Mutating a nanobody against a Neisseria phage associated protein

The target is a phage associated protein from Neisseria, possibly a single domain of it: MKMIARVTGMKRSKGITEKGQSYDSTKLFIEIQFPESQDMCGFATQEFTYGTYENYEKLLASGVKMPFKAEIDFDFVTTGKVVKQIVTNVVPVFEKPKNS

The starting nanobody, numbered sequentially rather than by an antibody scheme, is: QVQLVESGGGSVQAGGSLRLSCAASGRTYSINAIAWFRQAPGKERENVAVIWWLLGSAYYAESVKGRFTISRDNAKNTVYLQMNSLKPEDTAVYYCAATLNTDGVSLTDDGFDYWGQGTQVTVSS

The two are predicted to dock like this:
């Protein structure tokens, strides 16, 4: 699934817990439009995993500033019988200068 | 408290099509995902498709990929299952189910808290 959306923040973490479990991720905070209804409007910000700790720096190196628009690819990962949605690709969309 | 009502079941010849509906009411704003399950005689209930309420993305079991499409109508709080190229093996009672859990969606029936009554689909050869 692919969409254009606004990324409002990101964070990364990498390490080992006190119990010896490793963690290594980048998380993106993305505005998702609510389904239109009489009881919902606007956007909700949701958190998605976007690969490992390294993706944070790669994304910054592309020149983005928060918040930014991007073409975002979502996909499913399955662990046992549980399905989650993750971000697999982010292509920033840089706004064209006005009056160019 | 979410209520689900299925409709659109019936009999059809192999190769035909049916569209099932799942109308949701109650706390529909709290729904994370709606799924279709089916249970054939003598078999365990199995996941067919899932739609995430917010993103609108869809997940399909391998046995129905390319033939079934799950969709939603936000204005009606209704989820559809379009079933094309039906086979006798698709004969089952079809259930819609909803979960409010945001930590991931289980593909097993114990991962869903709210269930419809089911609608029969019969595919004759």
């Amino acid at each position: 699934m692919k969409m254009i959306a606004r990324v409002t923040g990101m964070k990364r973490s990498k390490g080992i817990t006190e119990k010896g479990q490793s963690y290594d991720s980048t998380k993106l905070f993305i505005e998702i439009q609510f389904p239109e209804s009489q009881d919902m409007c606007g956007f909700a910000t949701q958190e998605f995993t976007y690969g490992t700790y390294e993706n944070y720096e790669k994304l910054l190196a592309s020149g983005v500033k928060m918040p930014f628009k991007a073409e975002i690819d979502f996909d499913f990962v399955t662990t046992g019988k549980v399905v989650k949605q993750i971000v697999t690709n982010v292509v920033p969309v840089f706004e064209k200068p006005k009056n160019s | 408290q979410v209520q689900l009502v299925e409709s659109g079941g019936g009999s059809v010849q192999a190769g035909g099509s049916l569209r099932l509906s799942c109308a949701a009411s109650g706390r529909t704003y709290s729904i994370n995902a709606i799924a279709w399950f089916r249970q054939a005689p003598g078999k365990e209930r199995e996941n067919v498709a899932v739609i995430w309420w917010l993103l609108g993305s869809a997940y399909y079991a391998e046995s129905v990929k390319g033939r079934f499409t799950i969709s939603r109508d936000n204005a009606k709080n209704t989820v559809y299952l379009q079933m094309n190229s039906l086979k006798p093996e698709d004969t089952a009672v079809y259930y819609c189910a909803a979960t409010l859990n945001t930590d991931g969606v289980s593909l097993t029936d114990d991962g869903f808290d709210y269930w419809g009554q089911g609608t029969q689909v019969t595919v004759s050869s």

All structures and binding outcomes here are computed, and none has been checked by experiment.

The first design makes Trp52Leu in the binder's CDR2, where the tryptophan rests against target Phe76, Val83 and Gln85. This variant's predicted engagement with the target fades. Leu52 keeps Phe76 and Gln85 but no longer reaches Val83, while binder Leu55 picks up target Gln85 and binder Ser57 picks up Phe76. Those gains apparently fail to replace the broad indole ring in this setting, and the starting sequence remains the running best.

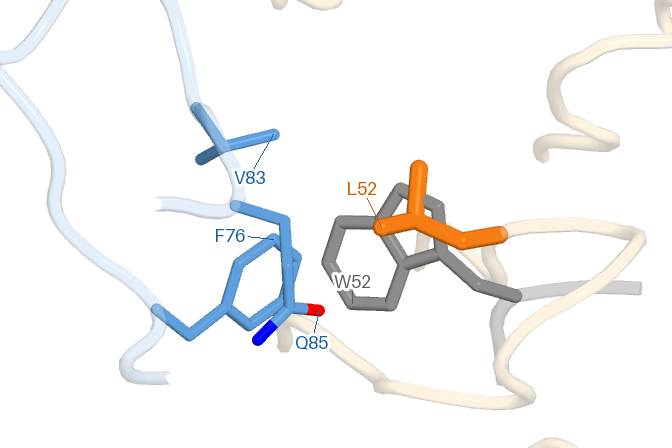
Trp52Leu beside target Phe76, Val83 and Gln85, with the old side chain gray, the new one orange and target residues blue. Only one of the repeated predictions is pictured each time, with dashes for its possible hydrogen bonds; only those that persist from model to model count as bonds in the text.

The next design combines Trp52Asn, Leu55Trp, Ala58Val and Ser106Glu. Besides Trp52, this replaces Leu55, which nestles among target Met1, Met3, Ile32, Phe48 and Phe74. Ala58 only grazes target Phe76, as Ser106 does Lys81 and Val82. In silico, affinity drops far below the running best, and no reliable binding geometry emerges. Tryptophan may crowd the hydrophobic pocket around position 55 while asparagine removes nonpolar surface, but the four effects cannot be separated.

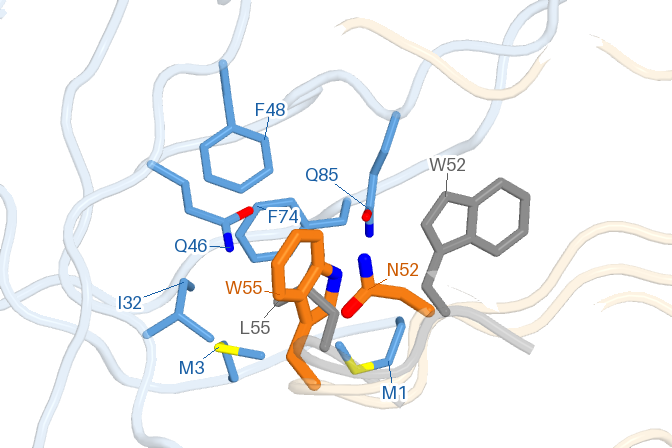
Leu55Trp and Trp52Asn, with target residues including Met1, Ile32, Phe48, Phe74 and Gln85.

Another design brings Thr28Met, Leu55Lys, Asp103Leu and Leu107Ala. Thr28 in CDR1 has no lasting target contact, Leu55 occupies the pocket, and Asp103 brushes target Lys84. Leu107 lies against target Lys81 and Val83, with a backbone hydrogen bond to Lys81. Once these mutations are in, affinity is expected to be much lower. The complex cannot be modeled with confidence. Burying a lysine and trimming Leu107 are both plausible causes.

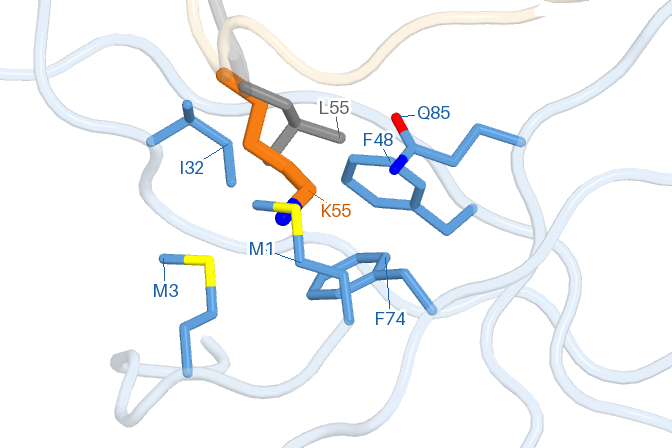
Leu55Lys among target Met1, Met3, Ile32, Phe48, Phe74 and Gln85.

Val105Phe changes a CDR3 residue whose backbone hydrogen bonds to that of target Val83. Modeled engagement remains about steady, so the running best stands. The hydrogen bond survives and the ring adds packing against Val83, but binder Tyr59 loses its own contact with that valine, so gain and loss may cancel.

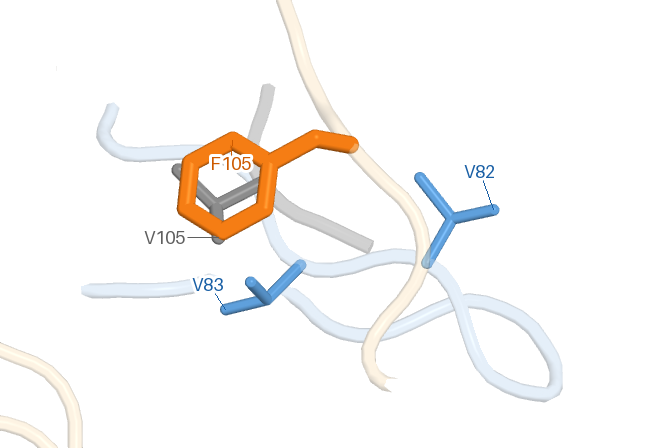
Val105Phe near target Val82 and Val83, with the old binder laid onto the new pose.

Leu55Met replaces the leucine surrounded by target Met1, Met3, Ile32, Phe48 and Phe74. Computed affinity is on par with the running best, and the mutation is not kept. Methionine gives up Met3, gains Gln85 and holds the rest, suggesting that a flexible nonpolar chain of similar size suits this pocket about equally well.

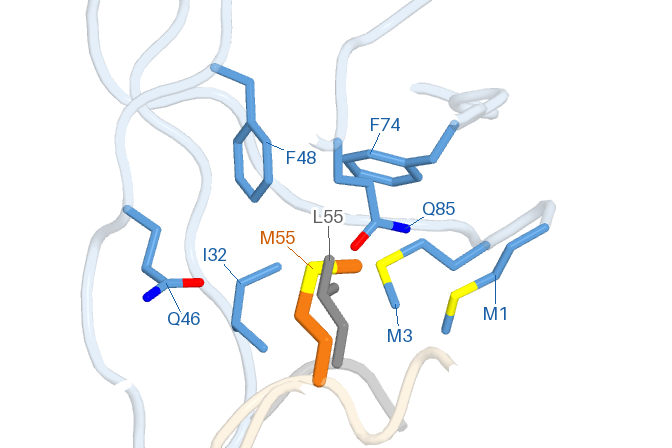
Leu55Met, with target residues including Met1, Met3, Ile32, Phe48, Phe74 and Gln85.

Ser106Gln lengthens a CDR3 side chain that only skims target Lys81 and Val82. With it in place, affinity is predicted to be essentially unchanged. Glutamine does settle against Val82, but that extra contact seems to be worth little, and serine stays.

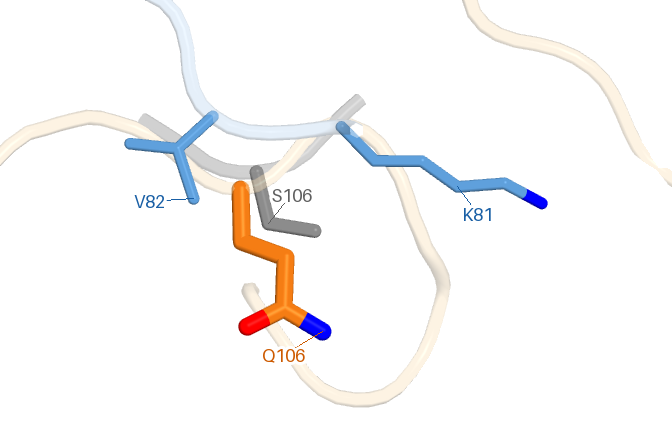
Ser106Gln beside target Lys81 and Val82.

The next design joins Trp52Leu, Trp53Ile, Leu55Met and Val105Phe. Trp53 makes only glancing contact with target Pro35 and Met40. As before, Trp52 covers target Phe76, Val83 and Gln85, Leu55 fills the pocket, and Val105 pairs with the Val83 backbone. Predicted engagement intensifies, and all four mutations carry forward in the new running best.

Leu52 and Met55 make the contacts they make as single mutations, and Ile53 just brushes Pro35. Phe105, however, now reaches target Phe76 as well as Val83, and binder Ser57 also meets Phe76. Perhaps shrinking residue 52 opens room for the ring at 105, which in turn covers the valine that Leu52 cannot reach. That is an inference, and Trp53Ile is never tested alone. Still, mutations that are neutral or harmful singly can belong to a favorable combination.

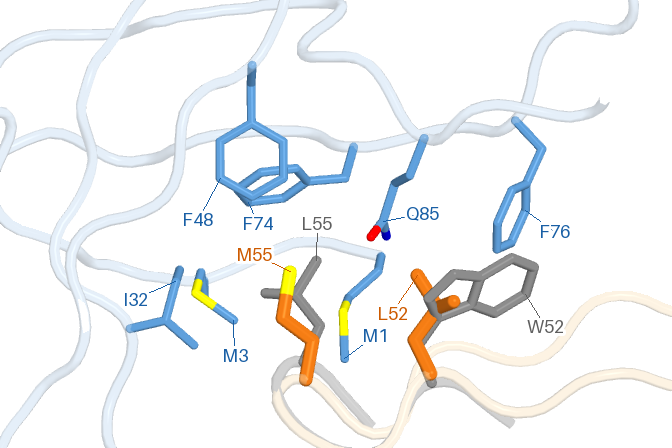
Leu55Met and Trp52Leu, with target residues including Ile32, Phe48, Phe74, Phe76 and Gln85.

On this background, Met55Tyr replaces the methionine touching target Met1, Ile32, Phe48, Phe74 and Gln85. In silico, affinity declines steeply relative to the running best, with no dependable placement of the binder. A pocket that accepts leucine and methionine may have trouble with a rigid ring and its polar hydroxyl.

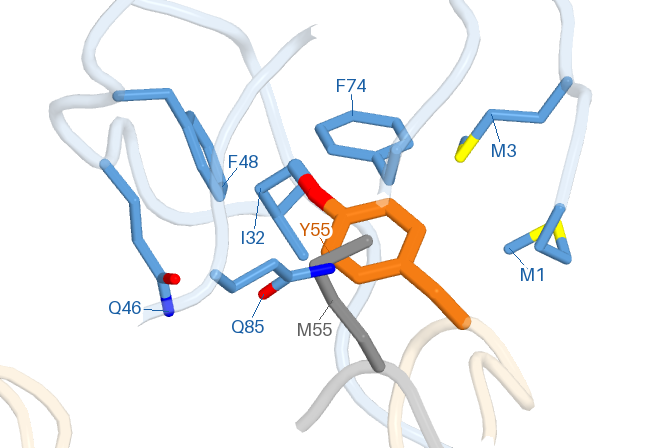
Met55Tyr, with target residues including Met1, Ile32, Phe48, Phe74 and Gln85.

Leu52Ala, Ala58Asn, Tyr59Arg and Leu107Arg come as one design. Leu52 contacts target Phe76 and Gln85, Ala58 grazes Phe76, Tyr59 leans on Phe76 and Val83, and Leu107 touches Val83 while pairing with the Lys81 backbone. Once they are in, affinity is expected to be far lower, and the binding geometry becomes uncertain. The set probably strips nonpolar cover from Phe76 and Val83 while bringing positive charge near Lys81, though no single mutation can be blamed.

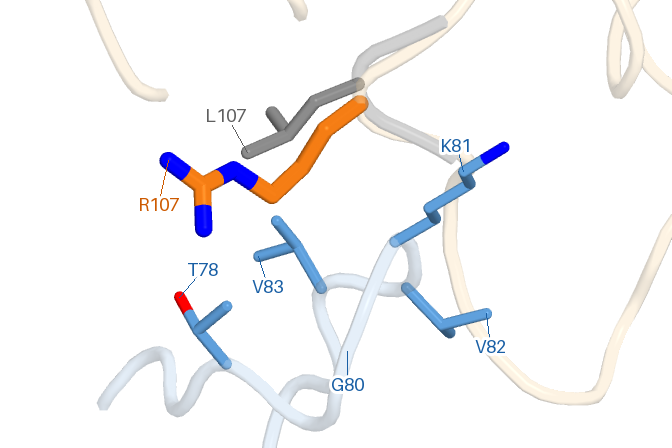
Leu107Arg beside target Thr78, Gly80, Lys81, Val82 and Val83.

Leu54Asn puts an amide where the CDR2 leucine meets target Ile32, Phe34 and Gln46. Modeled engagement holds roughly steady, and leucine is retained. Asparagine trades those contacts for one with target Pro35, so this position seems able to accommodate a small, neutral polar group.

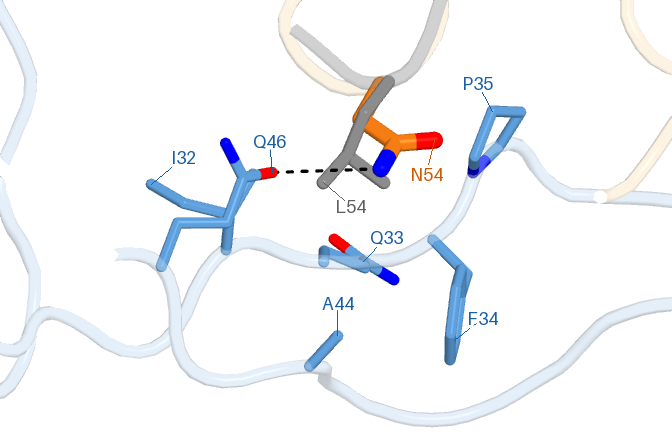
Leu54Asn, with target residues including Ile32, Phe34, Pro35 and Gln46.

Phe105Glu changes the residue that lies on target Phe76 and Val83 and bonds to the Val83 backbone. Computed affinity falls far short of the running best. Glu105 merely skims target Val82, and the damage spreads: binder Asn74 leaves target Pro35, binder Asp103 loses a salt bridge to Lys84, and binder Leu107 loses its backbone bond to Lys81. A carboxylate is probably so ill suited to this nonpolar patch that it unseats CDR3.

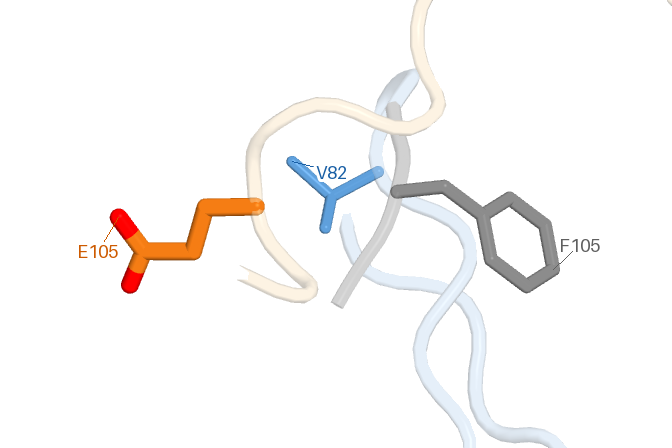
Phe105Glu near target Val82, with the old binder laid onto the new pose.

Thr108Met alters a CDR3 residue resting against target Lys81. With methionine there, affinity is predicted to be lower. The Lys81 contact persists, but binder Phe105 loses target Phe76, hinting that the longer side chain shifts the loop.

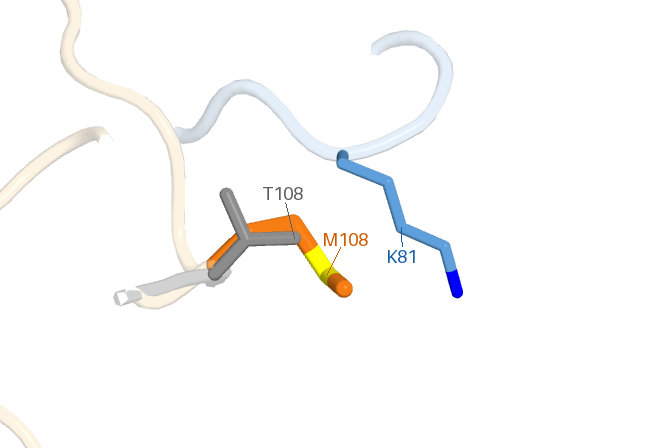
Thr108Met beside target Lys81.

Ser57Met replaces a CDR2 serine that touches target Phe76 and hydrogen bonds to Gln85. Predicted engagement fades sharply. Met57 reaches target Met1, Phe74, Asp75 and Phe76, and binder Asp103 gains a salt bridge to target Lys27. Yet the hydrogen bond is gone, and binder Met55, Tyr59 and Phe105 lose Gln85, Val83 and Phe76, respectively. The bulkier residue seems to make its own contacts at its neighbors' expense.

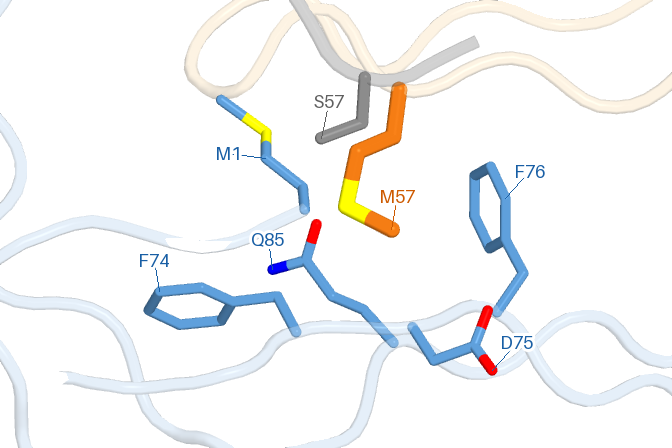
Ser57Met among target Met1, Phe74, Asp75, Phe76 and Gln85.

Another design combines Leu54Asp, Ser57Thr, Asp103Gln and Phe105Tyr. Leu54 contacts target Ile32, Phe34 and Gln46, Ser57 bonds to Gln85, Asp103 pairs with Lys84, and Phe105 covers Phe76 and Val83. In silico, affinity sinks far below the running best, and no trustworthy complex results. A new charge near nonpolar residues, a lost salt bridge, and extra bulk at 57 and 105 could each contribute.

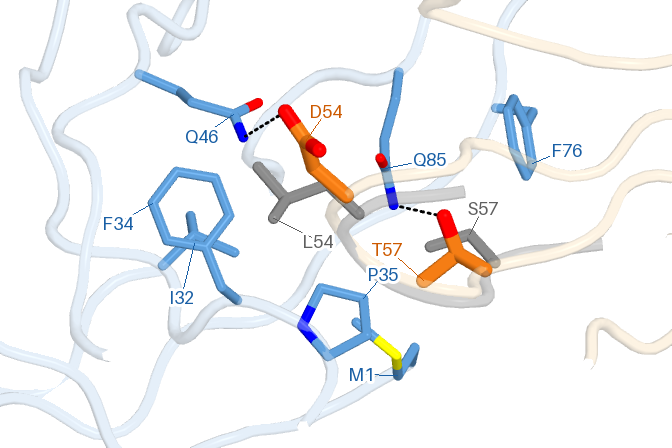
Leu54Asp and Ser57Thr, with target residues including Ile32, Phe34, Gln46, Phe76 and Gln85.

Ser57Asn changes only the serine that sits on target Phe76 and bonds to Gln85. Once it is in the sequence, affinity is expected to be much lower, and the binder has no convincing placement. Asparagine can also hydrogen bond, so this result, taken with methionine's, suggests that serine's small size and geometry matter beyond polarity alone.

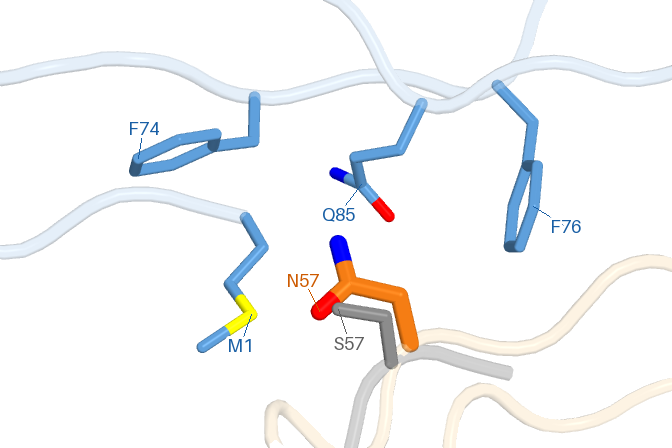
Ser57Asn near target Met1, Phe74, Phe76 and Gln85.

Leu100Thr changes a CDR3 residue with no persistent target contact. Modeled engagement intensifies, and this design becomes the running best. Threonine has no steady contact either, so the interface does not explain the gain, though an effect on loop shape is possible.

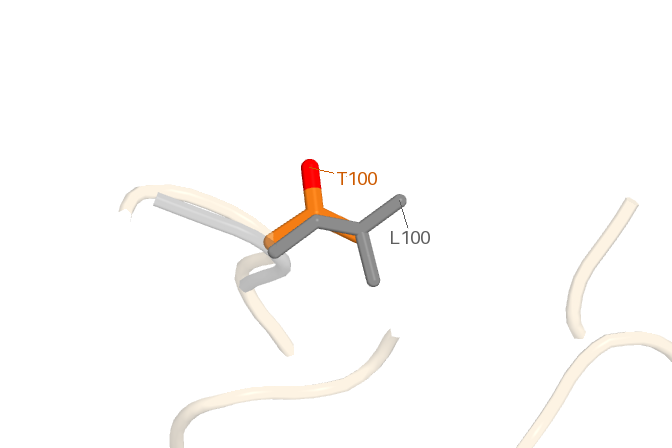
Leu100Thr, with no target residue close enough to draw.

Ile53Met replaces a CDR2 residue that only brushes target Pro35. Computed affinity declines relative to the running best, so isoleucine stays. Methionine touches Pro35 just as lightly, leaving the contacts uninformative. The branched isoleucine may support the loop better.

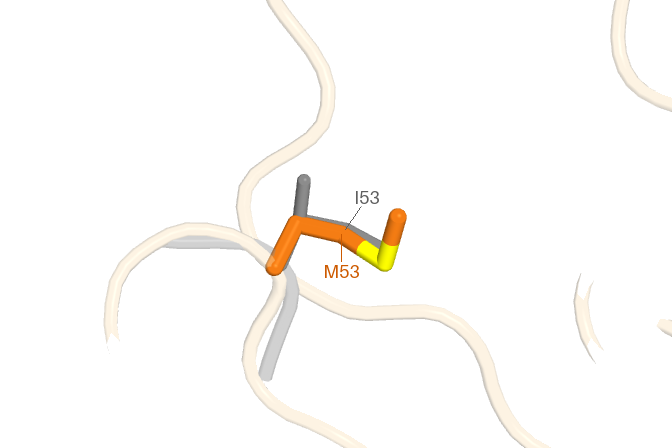
Ile53Met, with no target residue near enough to show.

Phe112Trp enlarges a CDR3 aromatic that has no stable contact with the target. With it in place, affinity is predicted to be higher, and the mutation joins the running best. Tryptophan also makes no lasting contact, so any benefit is presumably indirect, perhaps through packing within the nanobody.

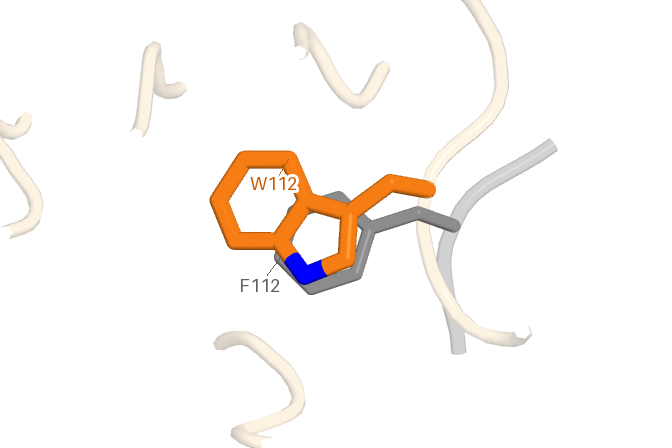
Phe112Trp, with no target residue within drawing range.

The best design overall carries Trp52Leu, Trp53Ile, Leu55Met, Leu100Thr, Val105Phe and Phe112Trp. Its predicted binding is far better than the starting nanobody's, and its interface is modeled with confidence.

Its sequence is: QVQLVESGGGSVQAGGSLRLSCAASGRTYSINAIAWFRQAPGKERENVAVILILMGSAYYAESVKGRFTISRDNAKNTVYLQMNSLKPEDTAVYYCAATTNTDGFSLTDDGWDYWGQGTQVTVSS

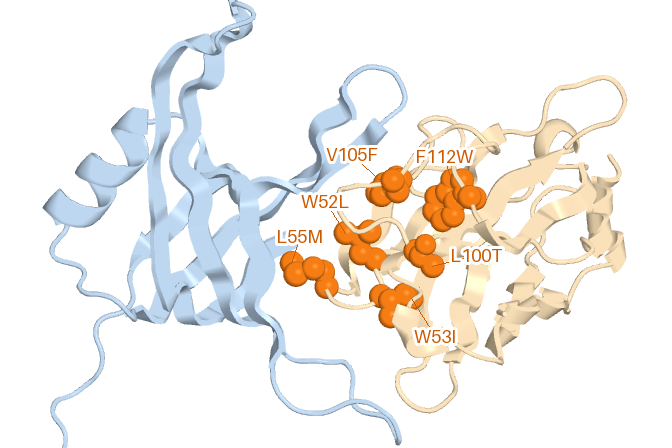
The whole final complex, with the target pale blue, the binder pale orange and side chains that differ from the start as orange spheres.

For this target, the predictions favor a binder that covers two nonpolar areas. The pocket around target Met3, Ile32, Phe48 and Phe74 takes leucine or methionine at binder position 55. The surface at target Phe76 and Val83 is best served by Leu52, Tyr59 and Phe105 together, with a small serine at 57 hydrogen bonding to target Gln85. Alongside, the backbones of binder residues 105 and 107 pair with target Val83 and Lys81, binder Asp103 forms a salt bridge with Lys84, and binder Leu107 and Thr108 rest against Lys81. Binder position 54 accepts leucine or asparagine, while Ile53, Thr100 and Trp112 are favored for reasons the contacts do not reveal.

The predictions argue against tyrosine at 55, larger residues such as methionine or asparagine at 57, glutamate at 105, methionine at 53 or 108, and Trp52Leu on its own. Tryptophan or lysine at 55 and arginine at 59 or 107 also look risky, although they appear only in combination with other mutations.